The target is 50S ribosomal protein L30, a component of the large ribosomal subunit. The site of interest is mostly helical, with charged, aromatic and aliphatic side chains close together.

Target sequence: MKDLKTALKDGKVTIGTSRTLKFLKLGKLKKVYTAVNCPSEIKDDIKHYSNLNEIPLVELKENNEEVGILCKKTFFISVLGI

The binder is an antibody Fv, starting from these chains: VH: QVQLQQSRAELARPGASVKMSCKASGYDFTKDDIQWVKQRPGQALEWIGYIIPIGGATKNNQKFKDKATLTADKSSSTAYMQLSSLTSDDSAVYYCARYGSYGAYWGQGTTLTVSS VL: DIVLTQSPAILSVTPGDSVSLSCRASQSVSDYLHWYQQRSHESPRLLITYASRLASGIPSRFSGNGSGTDFTLNINSVETEDFGMYFCQQDSRLPLTFGGGTKLEIK

Here is the predicted structure of the unmutated complex.
Amino acid sequence: MKDLKTALKDGKVTIGTSRTLKFLKLGKLKKVYTAVNCPSEIKDDIKHYSNLNEIPLVELKENNEEVGILCKKTFFISVLGI
Amino acid sequence: QVQLQQSRAELARPGASVKMSCKASGYDFTKDDIQWVKQRPGQALEWIGYIIPIGGATKNNQKFKDKATLTADKSSSTAYMQLSSLTSDDSAVYYCARYGSYGAYWGQGTTLTVSS
Amino acid sequence: DIVLTQSPAILSVTPGDSVSLSCRASQSVSDYLHWYQQRSHESPRLLITYASRLASGIPSRFSGNGSGTDFTLNINSVETEDFGMYFCQQDSRLPLTFGGGTKLEIK
Repeated sequence: MKDLKTALKDGKVTIGTSRTLKFLKLGKLKKVYTAVNCPSEIKDDIKHYSNLNEIPLVELKENNEEVGILCKKTFFISVLGI
Repeated sequence: QVQLQQSRAELARPGASVKMSCKASGYDFTKDDIQWVKQRPGQALEWIGYIIPIGGATKNNQKFKDKATLTADKSSSTAYMQLSSLTSDDSAVYYCARYGSYGAYWGQGTTLTVSS
Repeated sequence: DIVLTQSPAILSVTPGDSVSLSCRASQSVSDYLHWYQQRSHESPRLLITYASRLASGIPSRFSGNGSGTDFTLNINSVETEDFGMYFCQQDSRLPLTFGGGTKLEIK
């Protein structure tokens, strides 16, 4: 959580499922986060590629609405990367 | 419909090399990993490694680091595995497989027989 | 490497019986545990992903449970098409590893 808050302050957060999954597959992330209500198909893909590329996955307690608020966005966010 | 079509059975002599193929259709080949697995008769499956074609990332099981070389050709949607310095222990069925959220898709296997 | 130990090695049953197959990991794999079926002369087929999630197209008589180190595949009312080999596989840590398998055979 600390790492995510720091990255948010610095503007160094990848936001959204499609973009985060792409960067995860390329091995361009230090850490990936999923909201507690992240859809299972998306979560499975995130789990798979985070393990293959040995990138830590943090499963947040927050739901996708709360994550959107944390990121100061007007939309729901299920997946983030730093 | 997703399909992985593997190359035909191979017969080789000790010390030779073979290159087998895994042609993908029915999905975007560049976006998903291709896993390679070895199965000797009566033995557990062994993971050889993977390739993710979009970035060319590969990893091999340490057991196969000097045995197997994984490549991909995005233009033909085909993954390749080259096995080198063949011995009788390399005689096995080799599978390629692709993961998705609801289903791994497996090729039909390529049988390699190494005999003198 | 994470070792997956399956038991029993052979399970002989009559169609209609219900059975449980065990997979034990040498260290925690969380829920990163998957089950495959392999019939004679066929490629493996995914049955259960992430310990308990039924793969697409798999009959509901198959189910899975467990977390950490102890996992179970359940087959409720075995059908004749279910005979064959069953493997667990983990992808919590590289290298990916498979169990030695359980052979389900007709009594």

Residues prefixed H: or L: belong to the binder's heavy or light chain, numbered sequentially along each. Unprefixed residues, such as H48 and L52, are the target's. Every structure and every verdict on binding here comes from prediction, with nothing measured. The starting design, which the model cannot place confidently on the target, is the best design so far until a trial improves on it.

## Trial 1: H:G55Q

H:G55Q makes the design less likely to bind, by the model. It gives a flexible glycine in CDR-H2 a polar side chain, but neither version docks reliably, so no contact explains the drop.

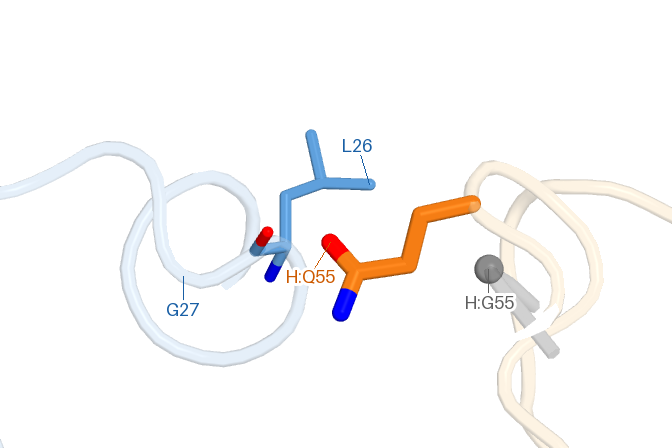
H:G55Q near L26 and G27, with old side chains in gray, new ones in orange and target residues in blue. These views use one predicted model apiece and draw its polar contacts as dashes; some don't hold up in repeat predictions, and the text doesn't count them.

## Trial 2: L:R53Y

With L:R53Y, the predicted chance of binding falls. An aromatic ring replaces a positive charge in CDR-L2, and the placement stays uncertain.

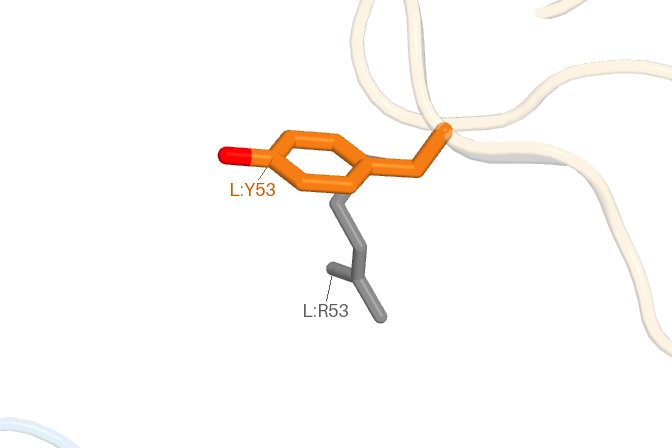
L:R53Y, with the old binder overlaid on the new pose and no target residue close enough to draw.

## Trial 3: L:L94E

The model finds L:L94E less likely to bind. A hydrophobic side chain in CDR-L3 becomes an acid, which is costly to bury, though there is no trustworthy complex in which to check that explanation.

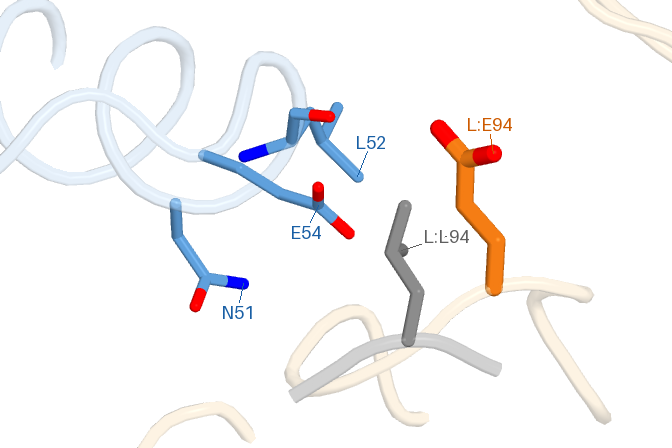
L:L94E with N51, L52 and E54.

## Trial 4: H:D32F + H:D33F + H:Y99H + L:R53L

H:D32F + H:D33F + H:Y99H + L:R53L lowers the modelled likelihood of binding. Three charges in CDR-H1 and CDR-L2 become hydrophobic groups, and a CDR-H3 tyrosine becomes histidine. No firm pose emerges, and the mutations cannot be judged separately.

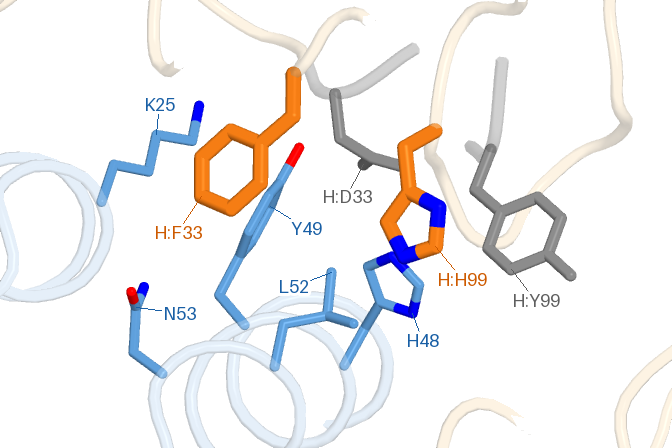
H:D33F and H:Y99H with K25, H48, Y49, L52 and N53.

## Trial 5: H:K31E

H:K31E is predicted to make binding less likely. Reversing this CDR-H1 charge might seem to suit a lysine-rich target, but overall charge says little about local fit, and the docking remains unresolved.

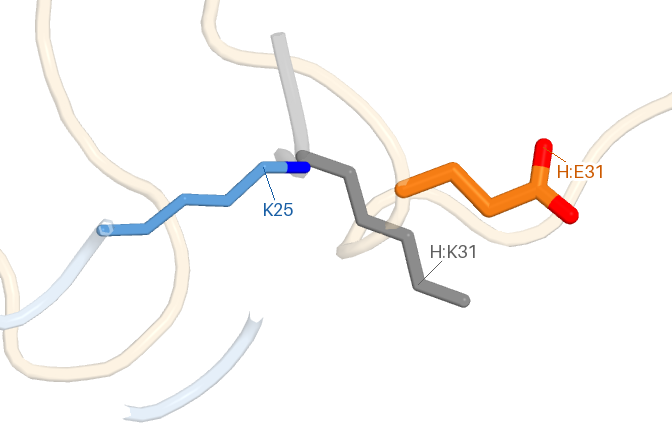
H:K31E beside K25.

## Trial 6: H:Q35K

Binding is less likely with H:Q35K, by the model. The new charge sits at the end of CDR-H1, where side chains often face the other chain. There are no dependable target contacts to interpret.

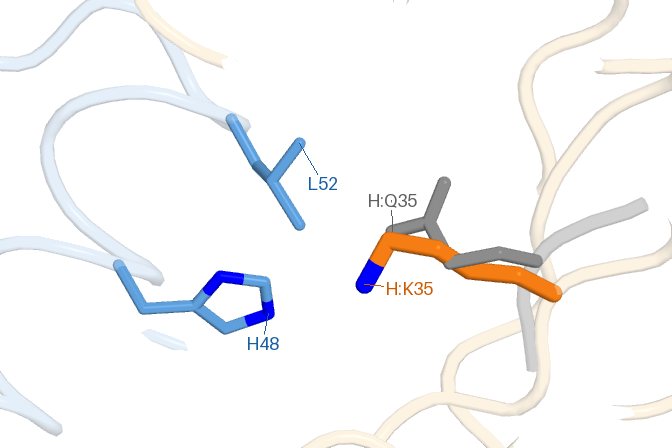
H:Q35K with H48 and L52.

## Trial 7: H:S101H

H:S101H also reduces the computed chance of binding. A small hydroxyl side chain in CDR-H3 gives way to a bulkier ring, and the antibody still has no settled position.

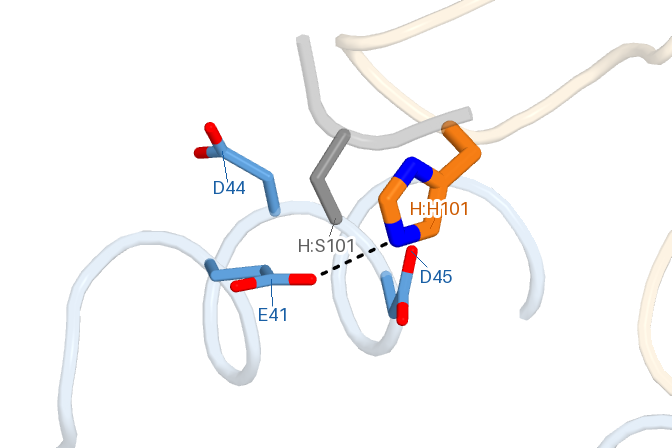
H:S101H with E41, D44 and D45.

## Trial 8: H:K31T + H:G55F + L:D31R + L:Y32S

The model rates H:K31T + H:G55F + L:D31R + L:Y32S as less likely to bind. Charge and bulk shift across CDR-H1, CDR-H2 and CDR-L1 without producing a credible pose, so the cause is unclear.

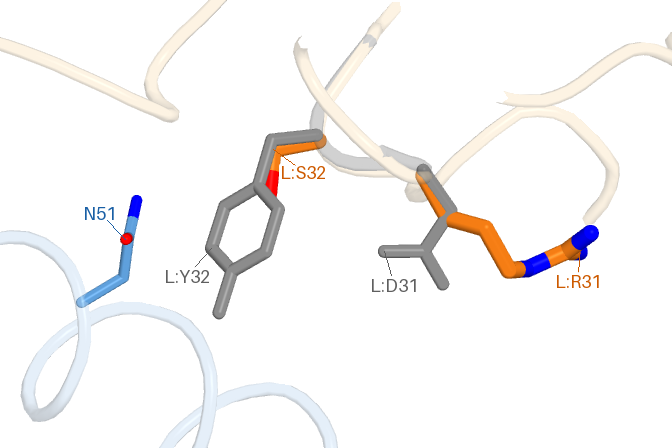
L:Y32S and L:D31R near N51, with the old binder overlaid on the new pose.

## Trial 9: H:I52A

After H:I52A, binding is predicted to be less likely. Trimming this isoleucine removes hydrophobic surface from CDR-H2, but the complex is too uncertain to reveal a lost contact.

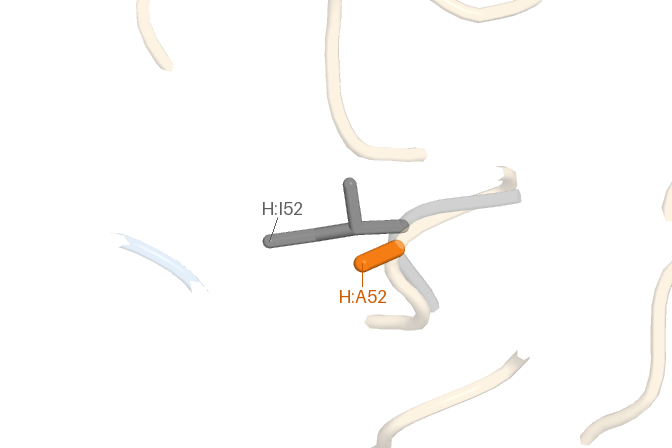
H:I52A, with the old binder superposed on the new pose and no target residue in range.

## Trial 10: L:R53Q

L:R53Q leaves the design less likely to bind, by the model, and again without reliable docking. Tyrosine and glutamine have each fared worse here, hinting that the arginine's charge is useful. The starting design remains the best design so far.

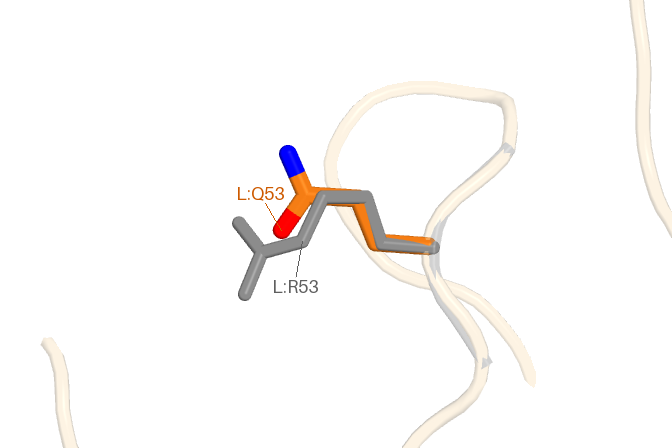
L:R53Q, with the old binder superposed on the new pose and no target residue near enough to show.

## Trial 11: H:Y50P

H:Y50P makes the design more likely to bind, by the model. A defined pose now appears, with the proline at the start of CDR-H2 resting against L52. Its compact, nonpolar ring suits a leucine partner, and removing the large tyrosine may make room for the target's helix. The mutation is carried forward.

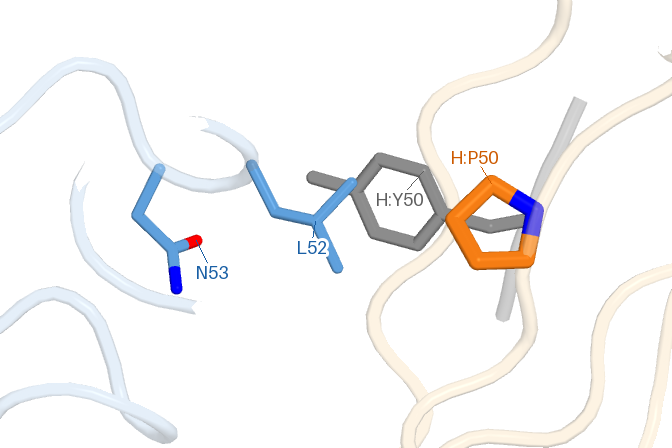
H:Y50P with L52 and N53.

## Trial 12: L:L94V

With L:L94V, the design is about as likely to bind as before, by the model. Valine touches L52 just as leucine does, suggesting that this hydrophobic contact tolerates a shorter side chain. Elsewhere, H:I54 loses its contact with K22. The leucine stays.

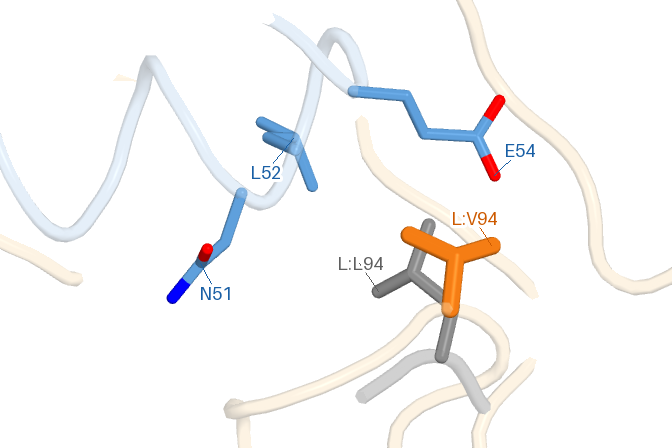
L:L94V with N51, L52 and E54.

## Trial 13: H:S101N + L:Y32F + L:Y50T + L:L94V

H:S101N + L:Y32F + L:Y50T + L:L94V is far less likely to bind, by the model. Beforehand, H:S101 grazes E41 and D45, L:Y32 lies against K47, and L:L94 meets L52. L:Y50 covers D44 and K47 and hydrogen-bonds to the D44 backbone. Afterward, the model can no longer place the antibody with confidence.

L:L94V alone is neutral, so suspicion falls on the other mutations or the combination. Threonine probably cannot match the reach of L:Y50, but that change is not isolated. The set is discarded.

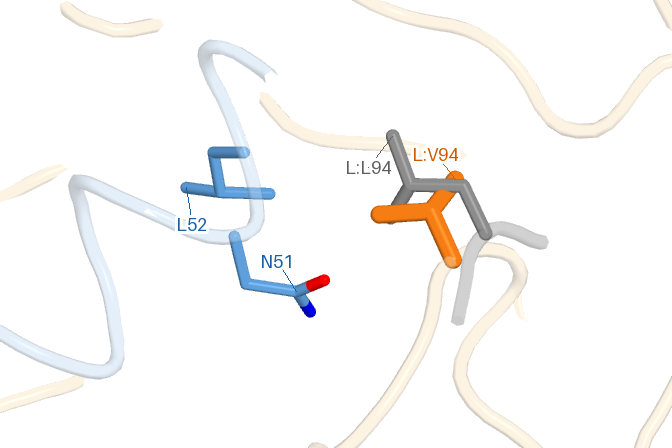
L:L94V, one of this trial's mutations, with N51 and L52.

## Trial 14: H:D32S

The predicted likelihood of binding rises with H:D32S. The CDR-H1 aspartate sits close to D45, pairing like charges, whereas the neutral serine only brushes Y49. In CDR-H3, H:Y99 gains packing and a hydrogen bond with D45, and H:S101 settles against D44. Relieving the repulsion plausibly lets the heavy chain approach this acidic patch. This becomes the best design so far.

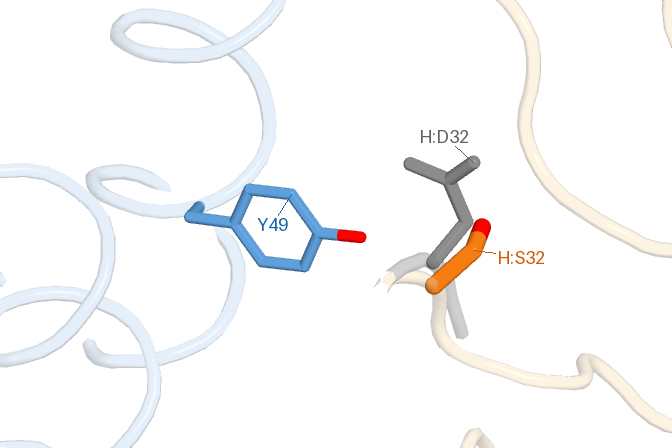
H:D32S beside Y49.

## Trial 15: H:Y102F

H:Y102F makes binding less likely, by the model. Either ring in this CDR-H3 position lies against E41, but with phenylalanine, H:Y99 loses its hydrogen bonds to D45 and the D44 backbone, along with its packing on D45. A wholly nonpolar ring may suit these acidic surroundings poorly and shift the loop. The tyrosine is retained.

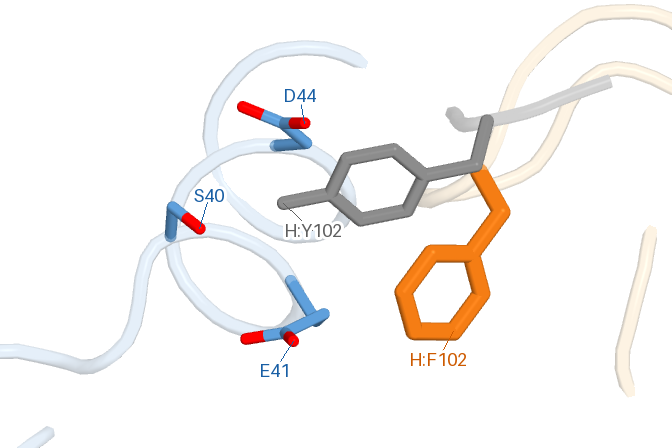
H:Y102F with S40, E41 and D44.

## Trial 16: H:Y102N

The modelled chance of binding is essentially unchanged by H:Y102N. A hydrogen bond from asparagine to E41 replaces the tyrosine's packing. Together with the phenylalanine result, this suggests that polarity matters more here than a ring. The mutation is not adopted.

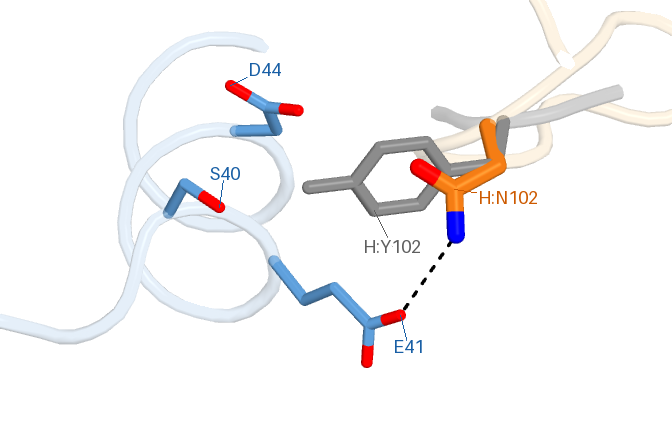
H:Y102N with S40, E41 and D44.

## Trial 17: H:A57N + H:Y102R + L:D91R + L:L94I

H:A57N + H:Y102R + L:D91R + L:L94I is more likely to bind, by the model. In CDR-H2, H:N57 hydrogen-bonds to the K25 backbone, where alanine has no lasting contact. H:R102 gives up the packing on E41 and finds no stable partner. In CDR-L3, L:R91 keeps the aspartate's main-chain hydrogen bond to N51, and L:I94 touches L52 and E54 as leucine does. Elsewhere, H:I52 gains contact with Y49 and H:S101 hydrogen-bonds to D44.

The new hydrogen bonds may help, as may extra positive charge for a site with an acidic patch, but no single mutation can take the credit. All four are carried forward.

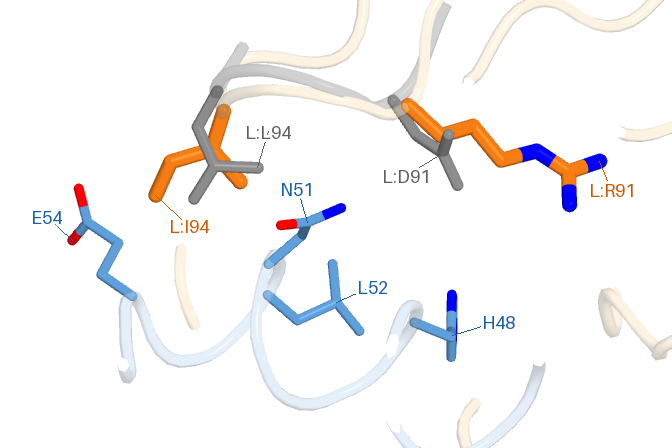
L:L94I and L:D91R with H48, N51, L52 and E54.

## Trial 18: L:R93K

L:R93K leaves the design about equally likely to bind, by the model. Both side chains are positive, and neither engages the target steadily from this CDR-L3 position. H:I52 picks up a contact with K25 to no evident benefit, and the arginine stays.

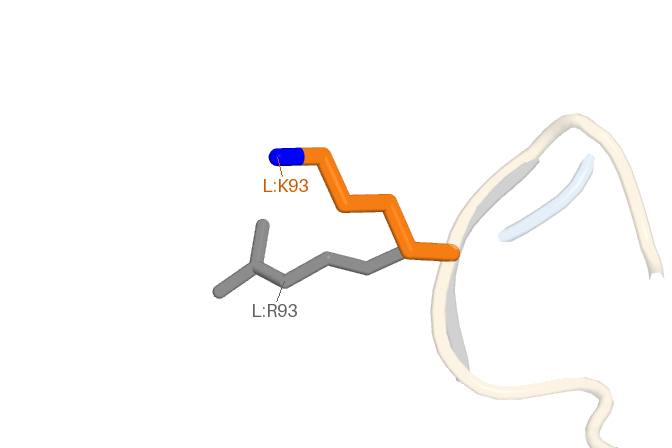
L:R93K, with no target residue close enough to draw.

## What the predictions favor

The best design overall comes from trial 17 and carries H:D32S + H:Y50P + H:A57N + H:Y102R + L:D91R + L:L94I: VH: QVQLQQSRAELARPGASVKMSCKASGYDFTKSDIQWVKQRPGQALEWIGPIIPIGGNTKNNQKFKDKATLTADKSSSTAYMQLSSLTSDDSAVYYCARYGSRGAYWGQGTTLTVSS VL: DIVLTQSPAILSVTPGDSVSLSCRASQSVSDYLHWYQQRSHESPRLLITYASRLASGIPSRFSGNGSGTDFTLNINSVETEDFGMYFCQQRSRIPLTFGGGTKLEIK

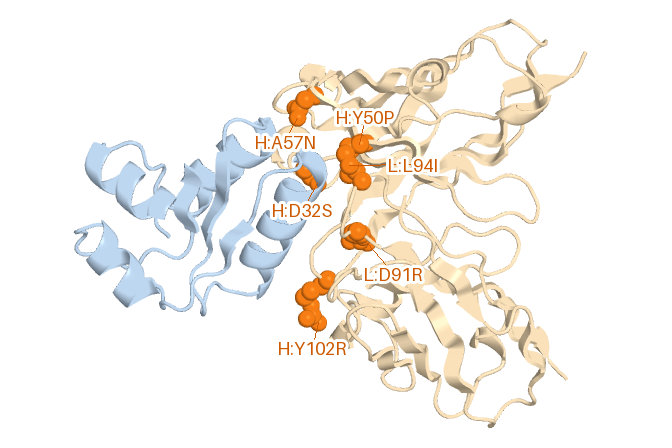
The whole final complex, with the target pale blue, the binder pale orange and side chains that differ from the start as orange spheres.

The model considers it far more likely to bind than the start, with moderate confidence in the interface.

Around L52, the predictions favor compact nonpolar side chains: proline at H:50, and leucine, valine or isoleucine at L:94. At the helix center, H:D33 hydrogen-bonds to H48 and Y49, while H:Y99 leans on H48 and H:I52 on Y49. The tyrosines L:Y32 and L:Y50 cover K47 and extend to N51 and D44, respectively. Toward the edge, H:I54 rests on K22, and H:N57 and the H:K31 backbone hydrogen-bond with K25.

The target's acids pair with polar or positive groups: H:S101 hydrogen-bonds to D44, and salt bridges join L:R53 to D44 and H:K59 to E54. Many of these residues are never varied alone in a well-defined complex, so their roles are inferred from the structure.

The predictions argue against an acid at H:32 near D45, a bulky tyrosine at H:50, phenylalanine at H:102, and changing H:S101 and both light-chain tyrosines together. They favor close hydrophobic packing at L52, bordered by hydrogen bonds and complementary charges.